Student: A phenylalanine sits in a loop of our target, the Dongia protein TsaE, an ATPase subunit of the tRNA threonylcarbamoyltransferase complex. What would suit the surface around it?

The target sequence is: MEPAKDISVLFARTLPDEAATAALAQDLASFLRPGDVLALWGDLGAGKTSFARALITRLSAEAEDVPSPTFTLVQTYPGQVGETNEPVELWHFDLYRLTAPEQAYDLAIEEAFQDGISLIEWPVRLGYLLPAKRLDLNLTLTEKAGQRRAEIAGNEVWHRRLAPLMTGEA

The starting minibinder, 74 residues long, is: SRKEILDKIEIFLEEVEKIISDRRMARKHIEFKAKYKLARREFEKDELTEEDWKNFLEVLKEYLEFLEKKAKEQ

Here is the predicted structure of the unmutated complex.
């Protein structure tokens, strides 16, 4: 596989507040399928966790209060996708504390990538293990207080799958 | 000691794996085992802080409470 040649920015949005972050998560949730990997890029405070929680809340019918983890490496949630509510495991990874990619095997990363939907904070920690087929969400702060900018990037498969979102844009 | 507690948890995890009976139990076991392996690794590198240790013990307590509730449901 020749990564990077097929990766492009698909669309971008200005997110003035957390409600806009949740709206983006809801829009993306409609297109997710088992096996998908979302890499969440951005500095501390850029909104990665807020996006991940909004997406999980949208996809998990049992989205009760999820305690704030003190050692957040991996958490799983039962979820549903598609018009038929196909069951899928939602995997939320926060890899900030990883010091080598091989440690990800202790987190059941192979099982997650095979059949689940993975939301990965600090994806740089995976190095060579980060799947080429992923969707990249890059969150940055803007000059305006509280406002973020989201750039969504992916390969040709993602380009075709997310086309409806690219016509409506910001 | 921390080493003694971590060694006992390793044995405990092996015993729990013999009795995993449903998907929710298996999922919670995977989550705890991941956090245990992180704590063990940091302990072996002499990088496990007192705060990290206290946080790990709270995670252990929550997992034990989950397992206790599962046993009562049977």
């Amino acid at each position: 596989m020749e990564p990077a040649k097929d990766i492009s920015v698909l669309f971008a949005r200005t997110l003035p507040d957390e409600a806009a972050t949740a709206a983006l998560a809801q829009d993306l949730a409609s297109f997710l399928r088992p096996g998908d990997v979302l890499a969440l890029w951005g500095d501390l405070g850029a909104g990665k966790t807020s996006f991940a929680r909004a997406l999980i809340t949208r996809l998990s019918a049992e989205a009760e209060d999820v305690p704030s983890p003190t050692f957040t490496l991996v958490q799983t949630y039962p979820g549903q996708v598609g018009e038929t509510n196909e069951p899928v495991e939602l995997w939320h990874f926060d890899l900030y504390r990883l010091t080598a990619p091989e440690q990800a095997y202790d987190l059941a990363i192979e099982e997650a990538f095979q059949d689940g939907i993975s939301l990965i904070e600090w994806p740089v920690r995976l190095g060579y293990l980060l799947p080429a087929k992923r969707l990249d969400l890059n969150l940055t702060l803007t000059e305006k207080a509280g406002q973020r900018r989201a750039e969504i990037a992916g390969n040709e498969v993602w380009h075709r799958r997310l086309a409806p979102l690219m016509t409506g844009e910001a | 000691s921390r080493k003694e507690i971590l060694d006992k948890i390793e044995i405990f995890l092996e015993e729990v794996e013999k009795i995993i009976s449903d998907r929710r139990m298996a999922r919670k076991h995977i989550e705890f085992k991941a956090k245990y392996k992180l704590a063990r690794r940091e302990f072996e590198k002499d990088e496990l802080t007192e705060e990290d240790w206290k946080n790990f013990l709270e995670v252990l307590k929550e997992y034990l409470e989950f397992l206790e509730k599962k046993a009562k449901e049977q």

Tutor: We can compare each variant with the template, meaning the best design so far. Every gain, loss or tie, like every structure, is computed rather than measured.

Student: Mutations are always in the binder, and the first is E31Q in helix 2. The starting design has no reliable placement on the target, so E31 has no known partners. What happens?

Tutor: The variant ranks lower. It cannot be placed reliably either, so no contacts explain the cost of removing the charge.

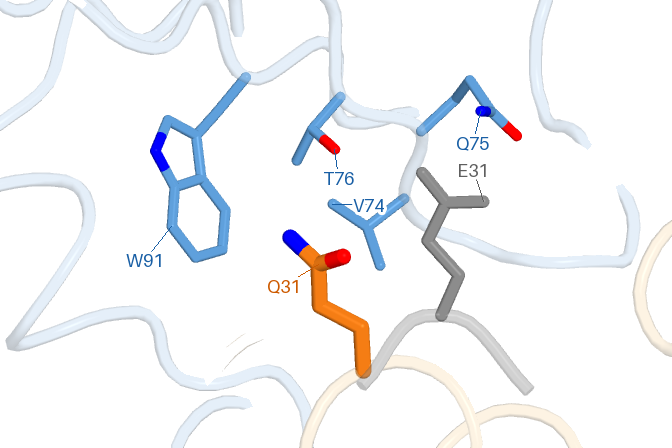
E31Q near target V74, Q75, T76 and W91, with the old side chain gray, the new one orange and target residues blue. In every panel, a dashed line is a polar contact in that particular model; the discussion ignores those that don't recur across predictions.

Student: What about R27W+L38Q, also in helix 2 and also without known partners?

Tutor: The pair is predicted to impair binding. The pose remains uncertain, and the effects of the two mutations cannot be separated.

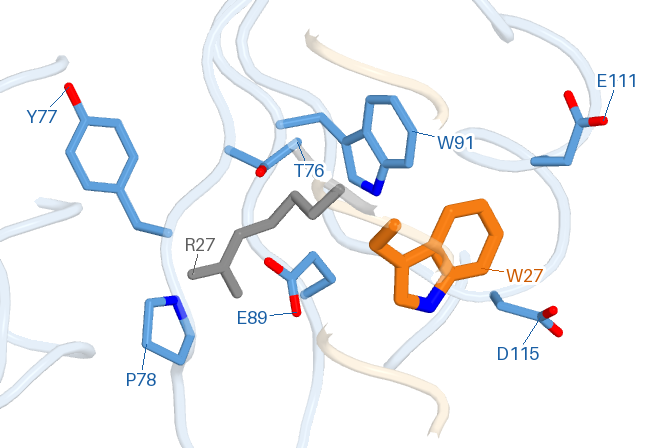
R27W with target T76, Y77, P78, E89, W91, E111 and D115.

Student: Still without contacts to go on, how does A34M+L38Y fare in the same helix?

Tutor: It ranks lower, so the starting design stays the template. These larger side chains bring no settled pose from which to read a reason.

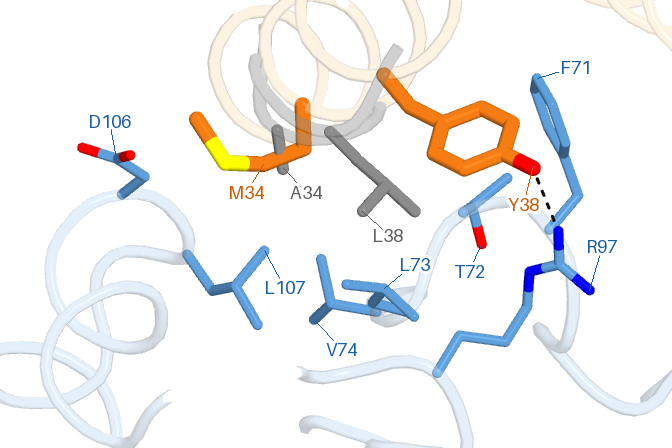
A34M+L38Y with target F71, T72, L73, V74, R97, D106 and L107.

Student: R23K+K35L changes two basic residues of helix 2, neither with established contacts. And the result?

Tutor: It ranks far higher and becomes the template. There is now a credible pose, with binder L35 against target T72 and F71, the loop phenylalanine, while binder K23 has no lasting partner. Leucine probably suits the aromatic ring better than a charged lysine does, though this step does not isolate either mutation.

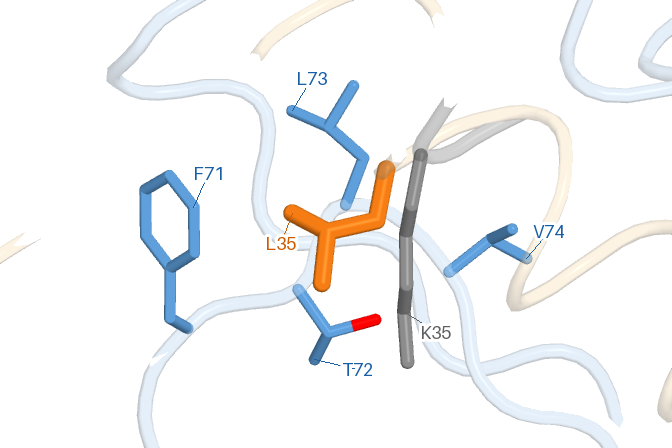
K35L with target F71, T72, L73 and V74.

Student: In helix 3, binder F56 rests against target F71. What does F56Y do?

Tutor: It is predicted to impair binding. The tyrosine keeps that contact and adds a hydrogen bond to target R97, but binder L38 loses its packing against target F71. The new bond may not repay the disturbed nonpolar packing.

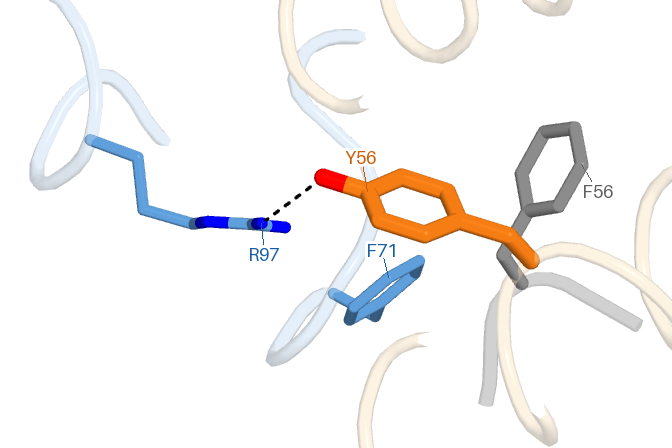
F56Y beside target F71 and R97.

Student: L35F puts a ring where the leucine meets target F71 and T72. How does it compare?

Tutor: It ranks far below the template, and the pose becomes uncertain. Aromatic rings can pack well together, but this one may be too bulky for the space.

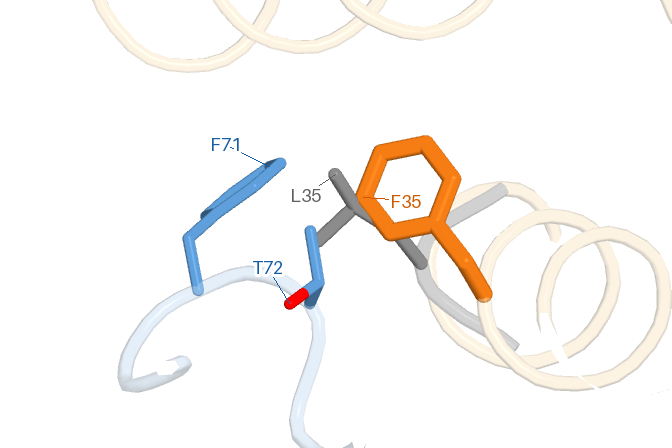
L35F beside target F71 and T72.

Student: And L35I, replacing that same leucine against target F71 and T72 with its isomer?

Tutor: Predicted binding is greatly impaired, again with no dependable pose. Isoleucine branches closer to the backbone and favors helices less. Together with L35F, this suggests that leucine's shape matters beyond its hydrophobicity.

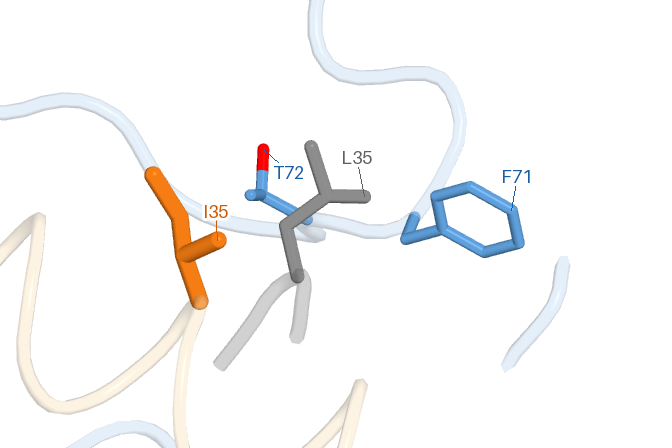
L35I beside target F71 and T72.

Student: Binder A34, in helix 2, only grazes target L73, D106 and L107. What comes of A34V?

Tutor: It ranks lower, even though valine now packs against those residues. The binder's R27 also gains a salt bridge to target E89. The contacts do not explain the loss; valine's weaker preference for helices is one possibility.

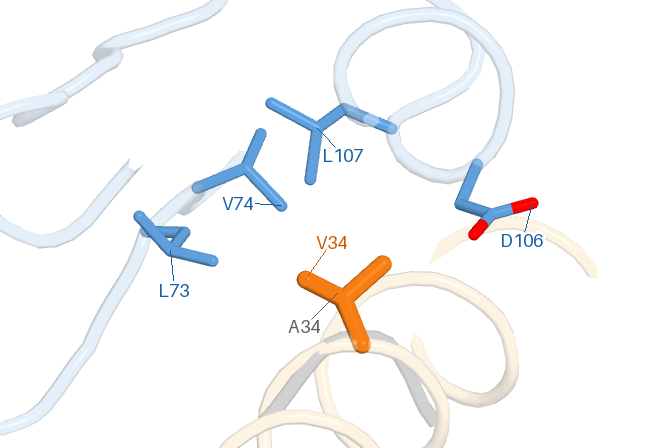
A34V among target L73, V74, D106 and L107.

Student: In this template, binder E31 lies against V74 and Q75 on a target strand and hydrogen-bonds to T76, including its backbone. What about E31R?

Tutor: That step ranks far lower, and the binder has no clear placement. A likely reason is that glutamate accepts hydrogen bonds, whereas the longer, positive arginine side chain donates them.

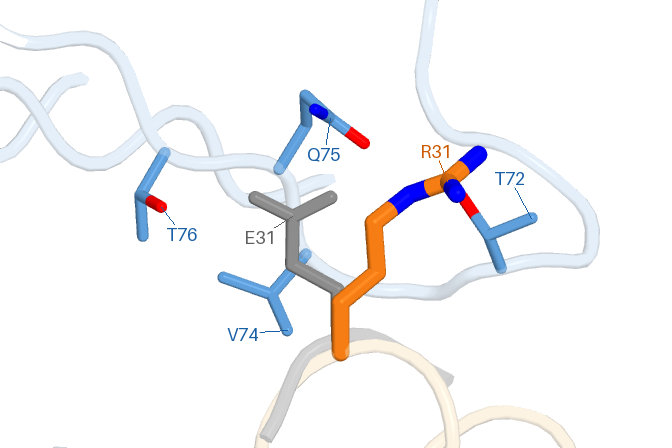
E31R with target T72, V74, Q75 and T76.

Student: Binder L38 nestles against target F71, L73 and R97. How does L38I do?

Tutor: It is predicted to impair binding sharply. Of those partners, isoleucine keeps only L73. Binder R27 gains a salt bridge to target E89, and binder A34 packs against target L107, but these apparently cannot replace leucine's reach across the target's loops.

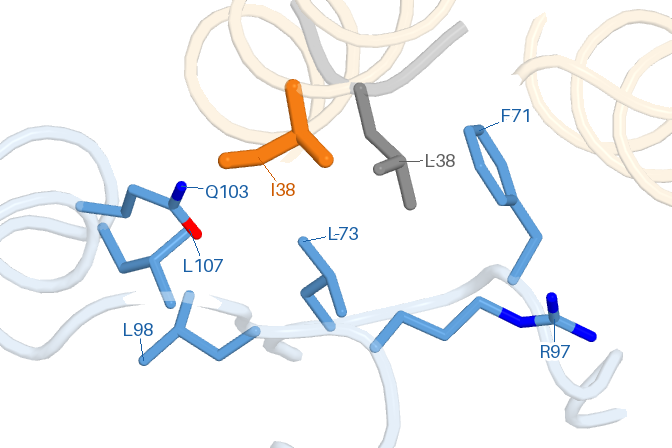
L38I with target F71, L73, R97, L98, Q103 and L107.

Student: E31K+L38Q changes both the glutamate at target V74, Q75 and T76 and the leucine at target F71, L73 and R97. Where does it land?

Tutor: Far lower in rank, with no trustworthy pose. Reversing a charge and making a packing residue polar could each hurt, and this step cannot divide the blame.

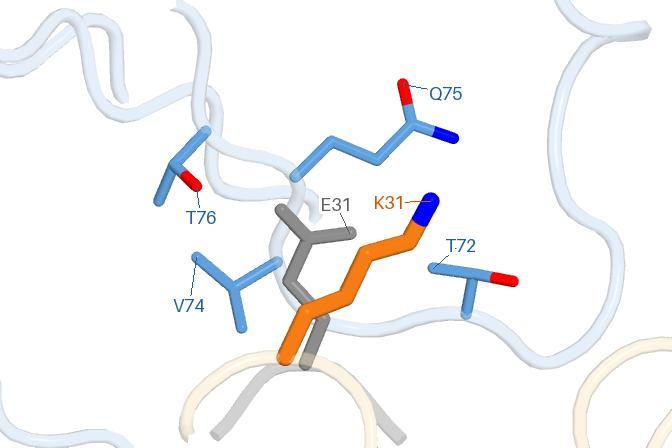
E31K with target T72, V74, Q75 and T76.

Student: Binder K28, in helix 2, just brushes target T76. Does K28F matter?

Tutor: It ranks far lower. The phenylalanine finds no consistent partner, and so small a change in contacts hardly explains the drop. Perhaps an exposed hydrophobic ring or the lost charge is costly.

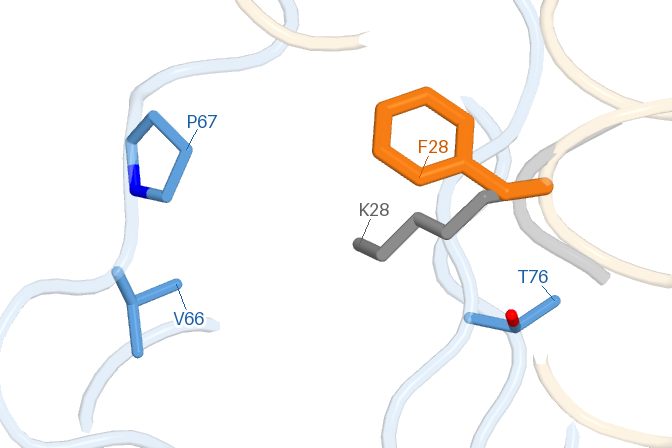
K28F with target V66, P67 and T76.

Student: What if E31Y replaces the glutamate that touches target V74 and Q75 and bonds to T76?

Tutor: Predicted binding is much impaired, and the pose shifts. The tyrosine hydrogen-bonds to the backbone of target T72 and leans on V74 and L107. Binder I30 moves from target A108 to D106, binder L35 trades target F71 for L73, and binder R27 leaves target W91. The ring seems to be accommodated only by displacing the wider interface.

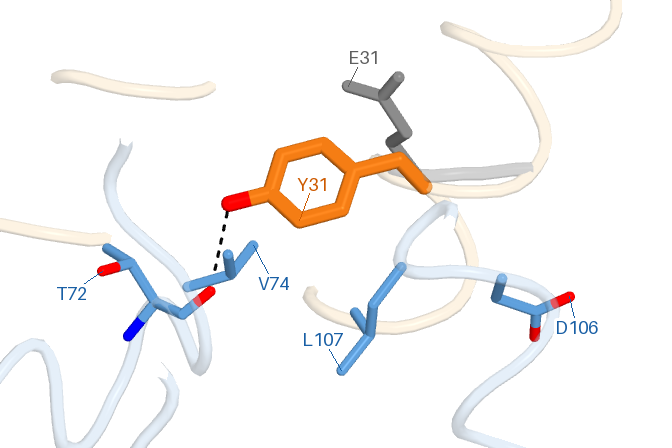
E31Y with target T72, V74, D106 and L107, the old binder laid onto the new pose.

Student: Farther along helix 2, binder E42 makes no sustained contact with the target. What does E42L bring?

Tutor: It is predicted to improve binding and joins the template. The leucine packs against target F71, while binder R41 comes to rest on target Q103 and binder R27 forms a salt bridge with target E89. It plausibly extends the nonpolar surface around the ring, a job glutamate does poorly.

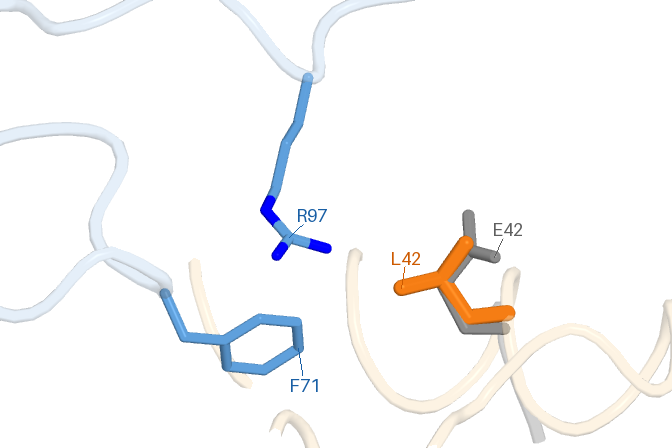
E42L beside target F71 and R97.

Student: On this new template, binder E31 still meets target V74, Q75 and T76. How does E31S rank?

Tutor: Much lower, and without a well-defined pose. Serine can form hydrogen bonds, but it is uncharged and probably too short to reach the strand as glutamate does.

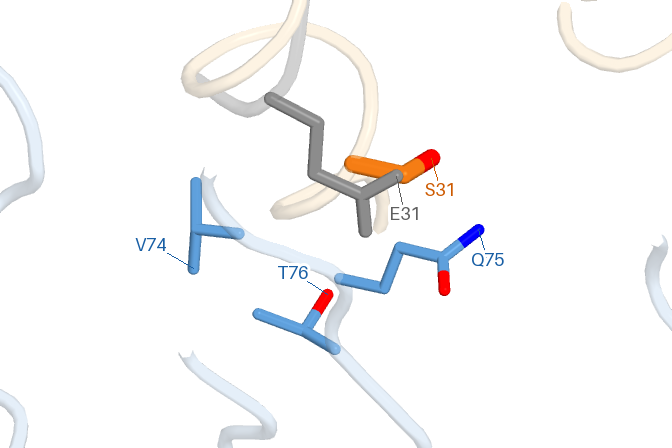
E31S with target V74, Q75 and T76, the variant laid onto the earlier design's pose.

Student: And E31W, at those same strand contacts?

Tutor: It is predicted to impair binding severely, leaving the placement uncertain. Tryptophan is bulky, and its side chain offers no comparable hydrogen-bond acceptor. Since small, aromatic and positive replacements all lose, as does glutamine in the starting design, both glutamate's reach and its carboxylate probably count.

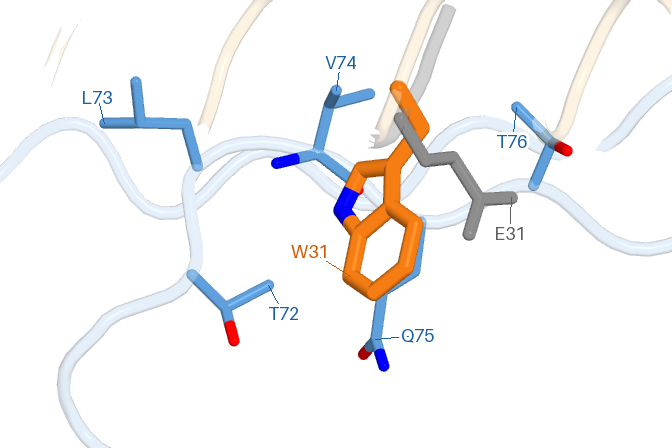
E31W with target T72, L73, V74, Q75 and T76, the variant laid onto the earlier design's pose.

Student: Binder V59, in helix 3, makes glancing contact with target P69. What happens with V59R?

Tutor: It ranks higher and is carried into the template. The arginine only skims target F71, so the contacts give no clear reason. A charged residue that favors helices may simply suit this edge of the interface better than valine.

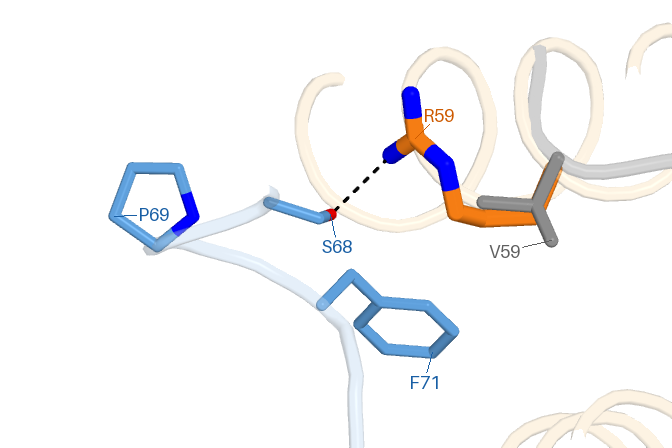
V59R near target S68, P69 and F71.

Student: E44D shortens a helix 2 glutamate that has no regular partner on the target. What is its effect?

Tutor: The ranking is essentially unchanged, and the template stays as it is. Aspartate has no partner either, and keeping the charge away from the interface presumably disturbs little.

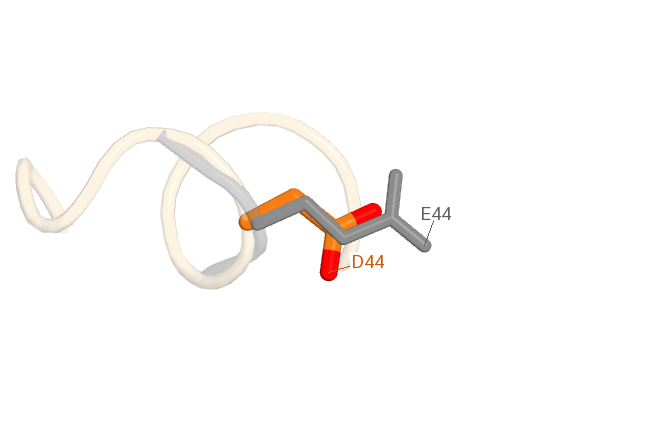
E44D, with no target residue close enough to be drawn.

Student: Which design comes out best overall?

Tutor: The one carrying R23K+K35L+E42L+V59R, which ranks far higher than the start and has a confidently predicted interface.

Its sequence is: SRKEILDKIEIFLEEVEKIISDKRMARKHIEFKALYKLARRLFEKDELTEEDWKNFLERLKEYLEFLEKKAKEQ

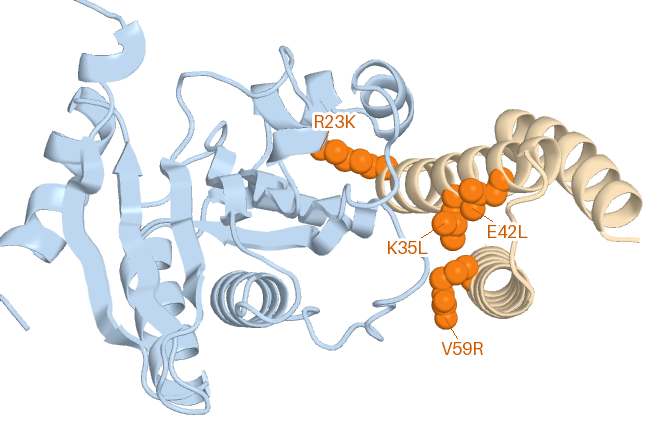
The whole final complex, with the target pale blue, the binder pale orange and side chains that differ from the start as orange spheres.

Student: So what does this target want from a binder?

Tutor: The predictions favor a closely fitted, largely nonpolar cradle for target F71, built from binder L35, L38, A39 and L42 on helix 2 and F56 on helix 3. They also favor glutamate at binder position 31, hydrogen-bonded to target T76 and its backbone.

Other modelled contacts surround these, though no step tests them singly. Binder I30 packs against target L107 and A108. Binder R24 and R27 form salt bridges with target E89, and R27 with target E111 too, while binder K37 pairs with target D106 and binder D52 with target R97. Hydrogen bonds link binder R41 to target Q103 and binder N55 to target T70.

On the binder, the predictions argue against replacing E31, against branching next to the backbone at 34, 35 or 38, against phenylalanine at 28 or 35, and against tyrosine at 56. An added contact is not enough by itself: the favored designs keep both the leucine packing at the target's loop and the glutamate at its strand.